The target was a GIY-YIG domain-containing protein from the Terrabacteria group.

Target sequence: MDYSKEISKLIVELSEKIGKPLTSDDFYIQYQSLGHKPMPLPKDKIAVYTFVYMGQFLKIGQANSKSKARYQSHHYYIKSGKSTLANSLLKDKTMSTIVDSNNITQWIKVNCERFDVIMDAKLGKLTLNFIEGILHYKFNPKFEG

Starting minibinder sequence: MEDYTKKEKIEMYKEALEEIKEGEKIYGKNPSLKAMFKELLEDYSSIVELPSGLSQEEAIKQLEEAIK

Backbone model:
């Protein structure tokens, strides 16, 4: 499934319906294939990021200039007291026999795709919340935080 | 990083330094997690454009110098 087209369509149609339209000129989808490397968040951009395993959304979150690491890196690593994707995968009984508990970071890079909505930071926090809410509701990711 | 101001770059270097130090606390004493710490070190080094293959001590030193 090409989630990039579906995500773009949802954002455009729903924003238009509520009277605060976003168009394909306001954002783009950054796809990252299996075997990807963490990418920096571009300057002056904000993001709603996703991690997908075998067609299932695992994690959806948002990042801005003060939380760039959430987009770039945090979810690949075990962090004390945090709900990173790595932490969630290691705690989940249905995944425990599938993941590599000795290198969950590499497992995520090799086995997960990303569909990241990248947009100008000027669009602001309310736009991030709106897009994150759409994707959360539509795709119901396995780990909510 | 070429579009970031010097002040913004310093903030990014400080964050990388903090994450590497935290990663050592979590992974660095456990031989089973050595590969994961090595990946963390390489990832943050790459994000802030440090050379590949630096040891932990070399990366910390370069970050501290860049922060001044």
């Amino acid at each position: 499934m090409d989630y990039s087209k579906e995500i773009s369509k949802l954002i455009v149609e729903l924003s238009e319906k509520i009277g605060k339209p976003l168009t394909s000129d306001d954002f783009y989808i950054q796809y990252q294939s299996l075997g990807h490397k963490p990418m920096p968040l571009p300057k002056d951009k904000i993001a709603v990021y996703t991690f997908v395993y075998m067609g299932q959304f695992l994690k959806i979150g948002q990042a801005n200039s003060k939380s760039k690491a959430r987009y770039q890196s945090h979810h690949y690593y075990i962090k004390s007291g945090k709900s990173t994707l790595a932490n969630s995968l290691l705690k989940d009984k249905t995944m425990s026999t599938i993941v590599d508990s000795n290198n969950i970071t590499q497992w995520i890079k090799v086995n997960c795709e990303r569909f990241d909505v990248i947009m100008d930071a000027k669009l602001g926090k309310l736009t991030l919340n709106f897009i994150e809410g759409i994707l959360h509701y539509k795709f119901n990711p396995k780990f909510e935080g | 990083m070429e579009d970031y101001t010097k002040k913004e770059k310093i903030e990014m270097y400080k964050e990388a330094l903090e994450e590497i130090k935290e990663g050592e606390k979590i992974y660095g004493k456990n031989p089973s997690l050595k590969a994961m710490f090595k990946e963390l070190l390489e990832d943050y080094s790459s994000i802030v454009e440090l050379p590949s293959g630096l040891s932990q001590e070399e990366a910390i030193k370069q970050l501290e110098e860049a922060i001044k």

Binding was never measured, and every structure and effect described here came from computational prediction.

## Variant 1: position 39

The Glu39 to Gln variant of the binder was predicted to engage the target less strongly than the starting design did. The change removed a negative charge from the binder's second helix. Neither sequence could be placed reliably on the target, so no contact explained the difference. The starting design remained the current lead.

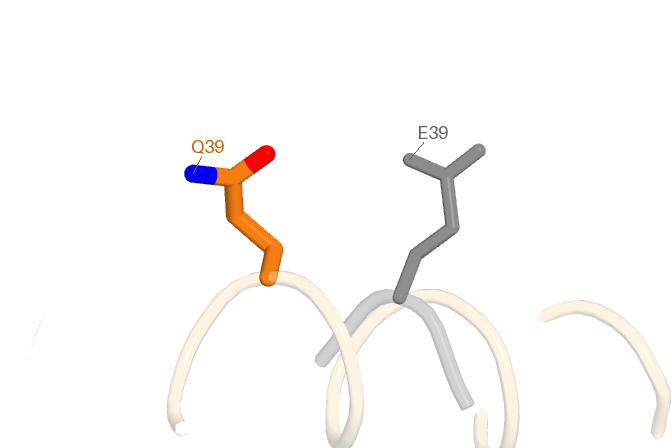
Glu39 to Gln, with the old binder laid onto the new pose, in the close-up colours of gray for the old side chain, orange for the new and blue for target residues, none of which is near enough to appear here. These views use one predicted model apiece and draw its polar contacts as dashes; a bond that most other predictions lack is treated as absent in the text.

## Variant 2: positions 36 and 55

Were the binder to take on Met36 to Ile and Ser55 to Asp, the predicted result would be an improvement in binding. A defined pose emerged, with Ile36 on the second helix resting against the target's Tyr77 and Asn102. Asp55, in a loop, made no lasting contact. A compact, branched hydrophobic side chain plausibly suited the tyrosine ring, although the changes were not tested separately. Both were carried forward.

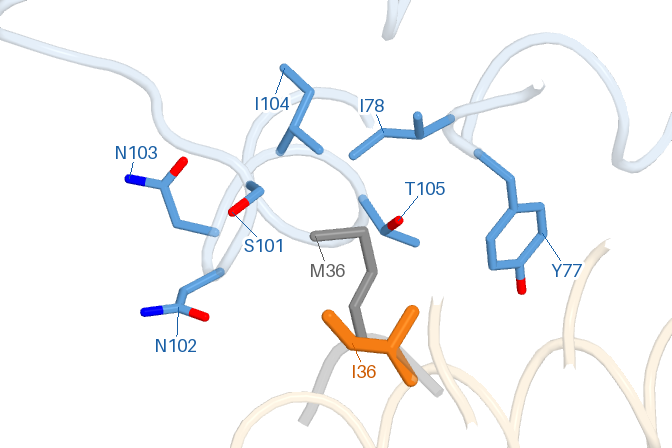
Met36 to Ile, with target residues including Tyr77, Ile78, Asn102 and Thr105.

## Variant 3: positions 41 and 59

Predicted binding after Leu41 to Gln and Ala59 to Leu improved. Neither position, on the second and third helices respectively, held a contact with the target before or after. Elsewhere, the binder's Asp43 gained a hydrogen bond to the target's Ser73, and Ile36 reached the target's Thr105. The binder's Tyr27 and Tyr44 lost their packing against the target's Ile78 and Ser73, respectively. The benefit was probably indirect, perhaps through how the helices settled together. This became the current lead.

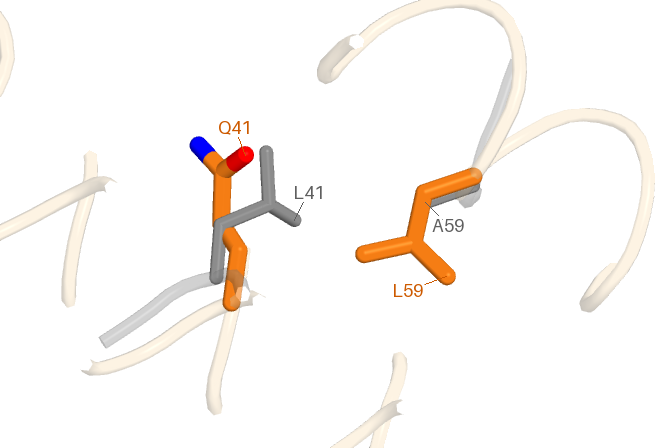
Leu41 to Gln and Ala59 to Leu, with no target residue near enough to draw.

## Variant 4: positions 12, 20 and 23

With Met12 to Asn, Ile20 to Leu and Gly23 to Ala, all on the binder's first helix, predicted affinity rose. Met12 had made no persistent contact, whereas Asn12 hydrogen-bonded to the backbone of the target's Ser65 and Lys68 and lay against Lys66 and Lys68. Leu20 and Ala23 had no consistent partner.

The binder's Glu8 and Glu11 also engaged the target's Ser65 and Lys66, respectively, while polar contacts from its Asp3, Tyr4 and Tyr44 disappeared. A short amide is well suited to exposed backbone, so Asn12 was a plausible contributor, though its share was not isolated. All three changes were kept.

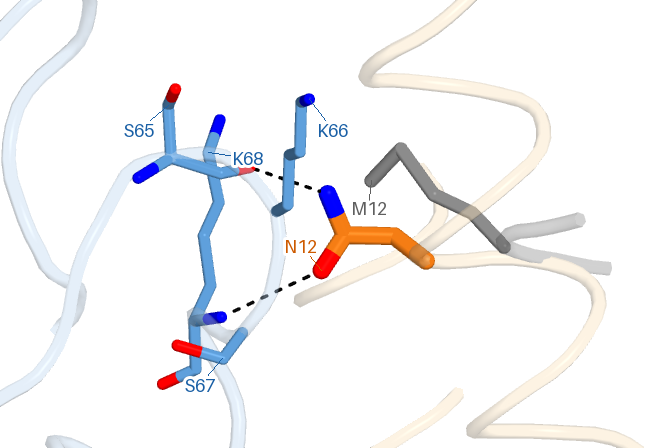
Met12 to Asn, beside the target's Ser65, Lys66, Ser67 and Lys68.

## Variant 5: position 60

Predicted affinity after Ile60 to Val stood far below that of the current lead. Ile60, on the binder's third helix, had no regular contact with the target, yet shortening it by one carbon left the complex without a dependable pose. The contacts did not explain this, though the residue may have supported the binder's fold. Ile60 was retained.

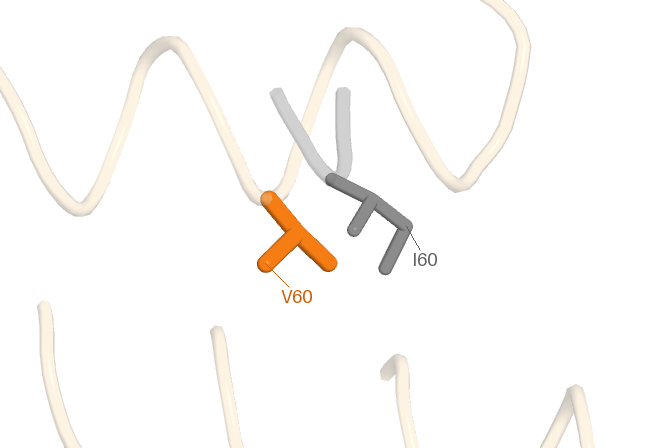
Ile60 to Val, with the variant laid onto the earlier pose and no target residue in range.

## Variant 6: positions 5, 12 and 40

Following Thr5 to Ser, Asn12 to Phe and Leu40 to Met, the binder was predicted to bind much more weakly. Phe12 touched the target's Ser65 but could not reproduce the asparagine's hydrogen bonds, and the binder's Glu8 and Glu11 lost contacts with the same loop. Met40 still met the target's Tyr77, without the backbone hydrogen bond that Leu40 had made. Position 5 stayed clear of the interface. Losing the polar hold on the loop was a likely cause, though not a proven one. None of the changes was kept.

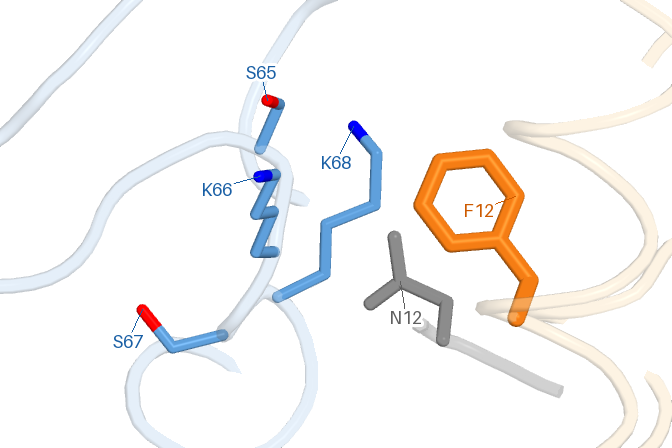
Asn12 to Phe, beside the target's Ser65 to Lys68 stretch.

## Variant 7: position 44

The Tyr44 to Met variant was predicted to engage the target more strongly than the current lead did. Both side chains lay against the target's Ala69 from the binder's second helix. With methionine there, the binder's Glu15 gained hydrogen bonds to the backbone of the target's Lys68 and Ala69, while Glu8 and Asp43 gave up some packing. A slimmer, flexible side chain may have let the first helix seat better while still covering the alanine. Met44 was carried forward.

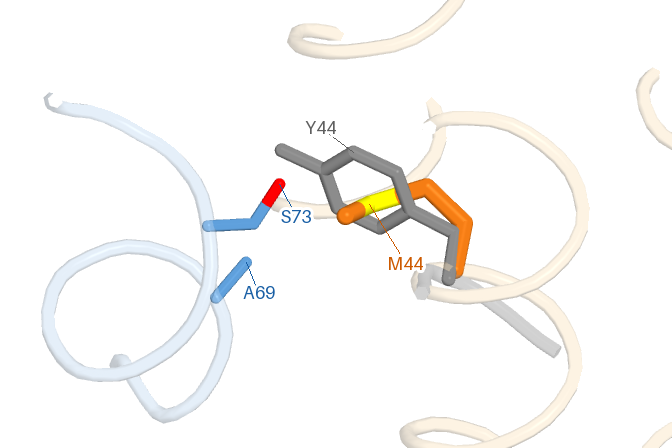
Tyr44 to Met, with the target's Ala69 and Ser73.

## Variant 8: positions 8, 25 and 44

Adopting Glu8 to Met, Lys25 to Leu and Met44 to Gln brought a large predicted loss of binding. In the current lead, Glu8 had hydrogen-bonded to the target's Ser65 and touched Lys66, despite lying near the target's similarly charged Asp44. Lys25 had rested on the target's Ser80, and Met44 on its Ala69. The variant had no reliable pose, so the loss could not be traced to any one site. It was set aside.

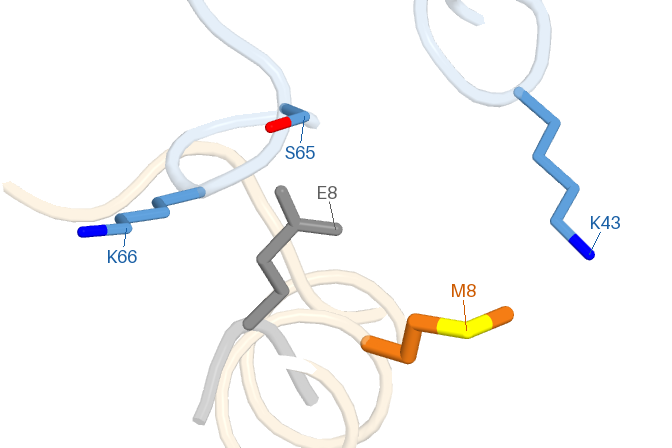
Glu8 to Met, with the variant laid onto the earlier pose near the target's Lys43, Ser65 and Lys66.

## Variant 9: positions 18 and 39

Modelled binding after Glu18 to Lys and Glu39 to Gln deteriorated sharply. The glutamates, on the first and second helices, had formed salt bridges with the target's Lys82 and Lys109, respectively. One charge was reversed and the other neutralized, and no convincing pose remained. This suggested that the target's lysines needed acidic partners, without showing which pair mattered more. Both glutamates stayed.

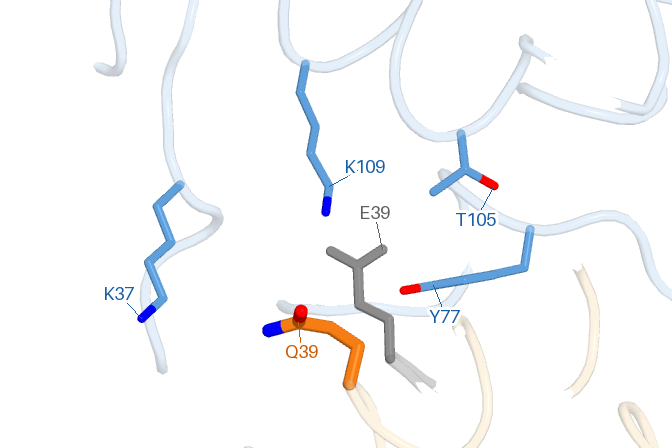
Glu39 to Gln, with the variant laid onto the earlier pose near the target's Lys37, Tyr77, Thr105 and Lys109.

## Variant 10: positions 19 and 40

With Glu19 to Met and Leu40 to Phe, predicted affinity fell steeply. Glu19, on the first helix, had made a hydrogen bond to the target's His74 and a salt bridge with Lys79. Met19 offered only nonpolar contact with the target's Ala69 and His74. Phe40 met the target's Tyr77 as leucine had, while the binder's Glu15 lost its bonds to the target backbone from Lys68 to Arg70. Either the missing carboxylate or the bulkier ring could have been responsible. The current lead was unchanged.

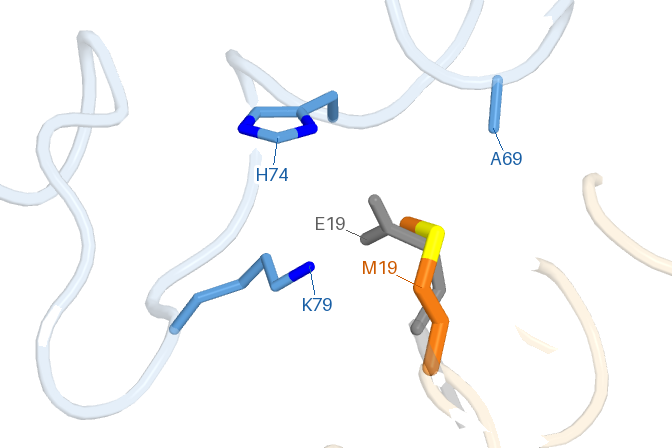
Glu19 to Met, with the target's Ala69, His74 and Lys79.

## Variant 11: position 28

Computed affinity after Gly28 to Lys stood above that of the current lead. Neither residue, on the first helix, kept in contact with the target, and the binder's Ile47 lost its packing against the target's Lys68. The contacts did not account for the gain, although replacing a flexible glycine may have steadied the helix. Lys28 was carried forward.

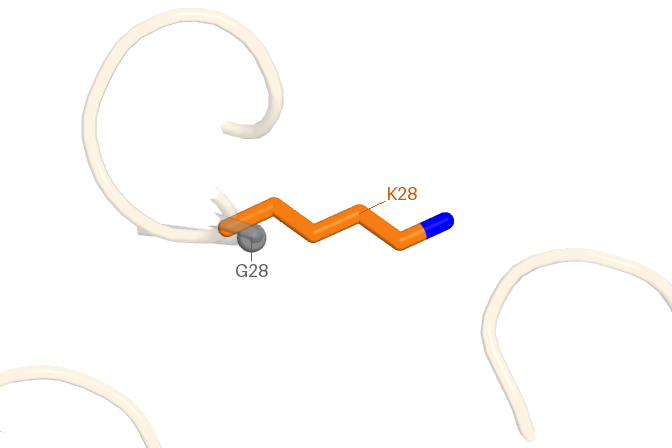
Gly28 to Lys, with no target residue close enough to show.

## Variant 12: position 39

Following Glu39 to Ile, the binder was expected to bind far more weakly. The salt bridge with the target's Lys109 gave way to glancing contact with that lysine and Tyr77. On the other helix, the binder's Glu15 lost hydrogen bonds to the backbone of the target's Lys68 and Arg70, and Glu22 lost its backbone bond to the target's Ser80. As a lone change, this suggested that the charge pair helped position the whole binder. Glu39 was retained.

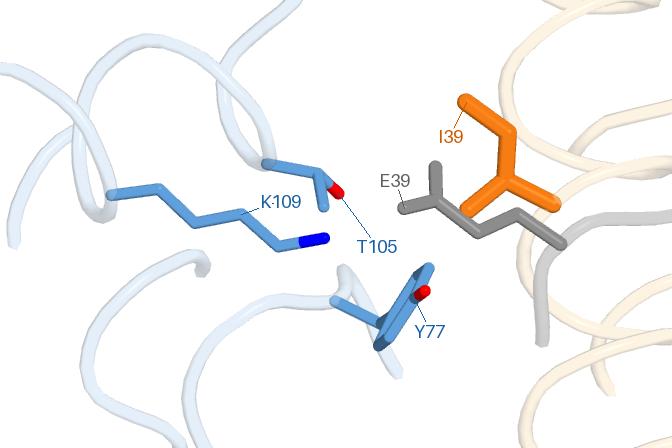
Glu39 to Ile, with the target's Tyr77, Thr105 and Lys109.

## Variant 13: positions 33 and 40

The variant with Leu33 to Gln and Leu40 to Met was predicted to engage the target less strongly than the current lead did. Leu33, on the second helix, had nestled against the target's Ser101 and Asn102, and Gln33 hydrogen-bonded to both instead. Met40 kept contact with the target's Tyr77. The binder's Glu19 and Glu22 lost packing against the target's His74 and Lys82, respectively. Exposed hydrogen bonds compete with water and may not have repaid the lost nonpolar contact, but Met40 could also have contributed. Both leucines stayed.

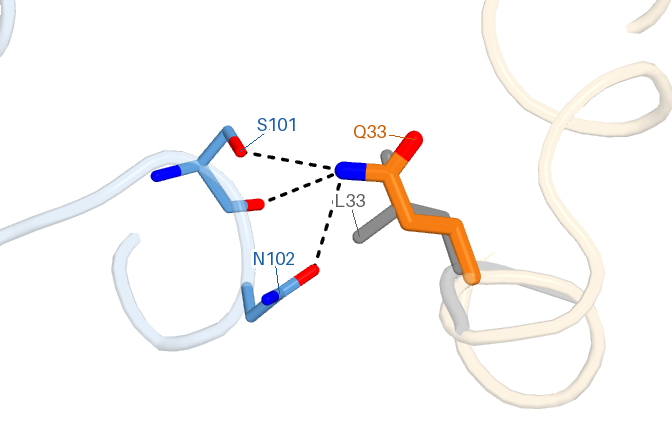
Leu33 to Gln, with the target's Ser101 and Asn102.

## Variant 14: position 44

Were the binder to take on Met44 to Tyr, the predicted result would be a large loss of binding. The restored tyrosine still touched the target's Ala69, but the binder's Glu15 lost hydrogen bonds to the backbone of the target's Lys68 and Arg70. This mirrored variant 7 and supported the inference that the ring hindered the seating of Glu15. Met44 was kept.

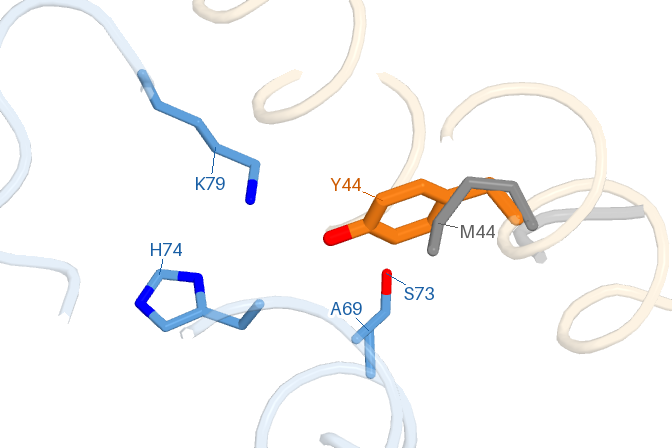
Met44 to Tyr, with the target's Ala69, Ser73, His74 and Lys79.

## Variant 15: position 39

Predicted binding after Glu39 to Arg deteriorated greatly. A positive charge now faced the target's Lys109 where the salt bridge had been, and the binder's Glu15, Glu19 and Glu22 each lost a contact. Amide, hydrophobic and basic replacements had all fared worse than glutamate, which pointed to a need for negative charge here. The change was dropped.

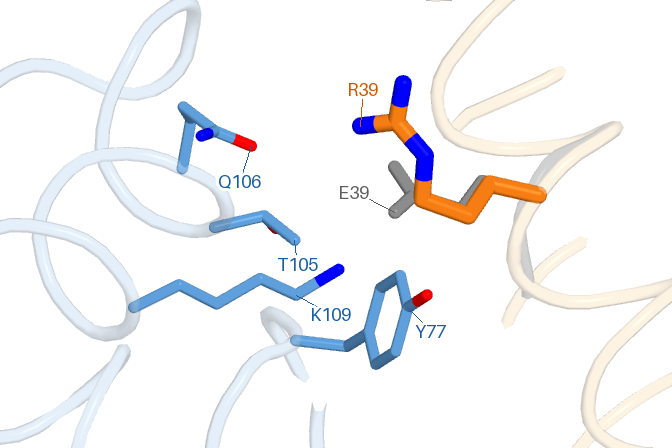
Glu39 to Arg, with the target's Tyr77, Thr105, Gln106 and Lys109.

## Variant 16: positions 8, 12 and 18

With Glu8 to Leu, Asn12 to Met and Glu18 to Asp, modelled affinity fell a long way. Leu8 still touched the target's Lys66 but had no hydrogen bond to Ser65. Met12 only grazed that serine and lacked the asparagine's bonds to the target backbone. Asp18 kept the charge but lost the salt bridge to the target's Lys82, presumably because it was too short. The binder's Glu15 also lost bonds to the target backbone. The loss could not be divided among the three changes, and none was kept.

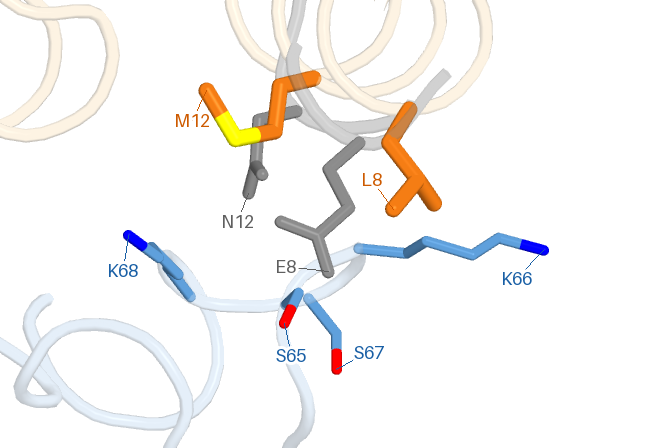
Asn12 to Met and Glu8 to Leu, beside the target's Ser65, Lys66, Ser67 and Lys68.

## The final design

The best design overall was variant 11, which combined the changes from variants 2, 3, 4, 7 and 11. It had a confidently modelled interface and was predicted to bind far better than the starting design.

Final sequence: MEDYTKKEKIENYKEALEELKEAEKIYKKNPSLKAIFKELQEDMSSIVELPSGLDQEELIKQLEEAIK

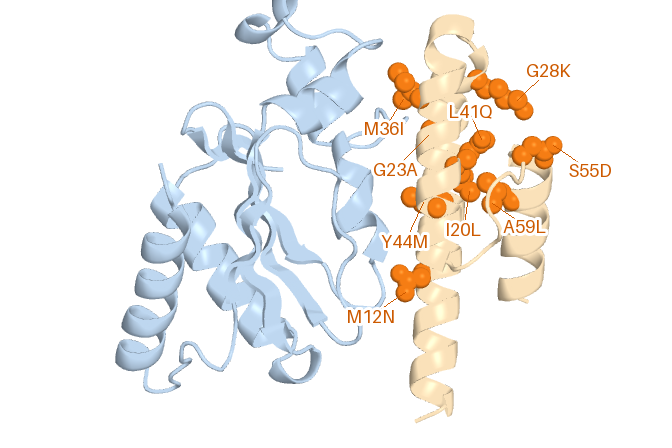
The whole final complex, with the target pale blue, the binder pale orange and side chains that differ from the start shown as orange spheres.

## What the target asked of a binder

The predictions favored a largely polar, acidic face on the binder's first helix. Asn12 and Glu15 bonded to the target backbone between Ser65 and Arg70, Glu8 to the target's Ser65, Glu18 to its Lys82, and Glu19 to its His74 and Lys79. Variants that put hydrophobic residues at 8, 12 or 19, or shortened or reversed the acid at 18, fared much worse, though always with other changes present. Farther along, the binder's Glu22, Ala23, Lys25, Ile26 and Tyr27 covered the target loop from Tyr77 to Lys82.

On the second helix, the predictions favored aliphatic side chains interspersed with acids. Leu33, Ile36 and Leu40 covered the target's Ser101, Asn102 and Tyr77, and Asp43 hydrogen-bonded to its Ser73 and Tyr77. The clearest evidence, from single changes, was for glutamate at 39 opposite the target's Lys109 and for methionine rather than tyrosine at 44 over its Ala69. Away from the interface, Ile60 and Lys28 were also preferred.

The predictions argued against removing the acids that faced target lysines, trading hydrogen bonds to the target backbone for hydrophobic bulk, and assuming that a residue outside the interface was free to change.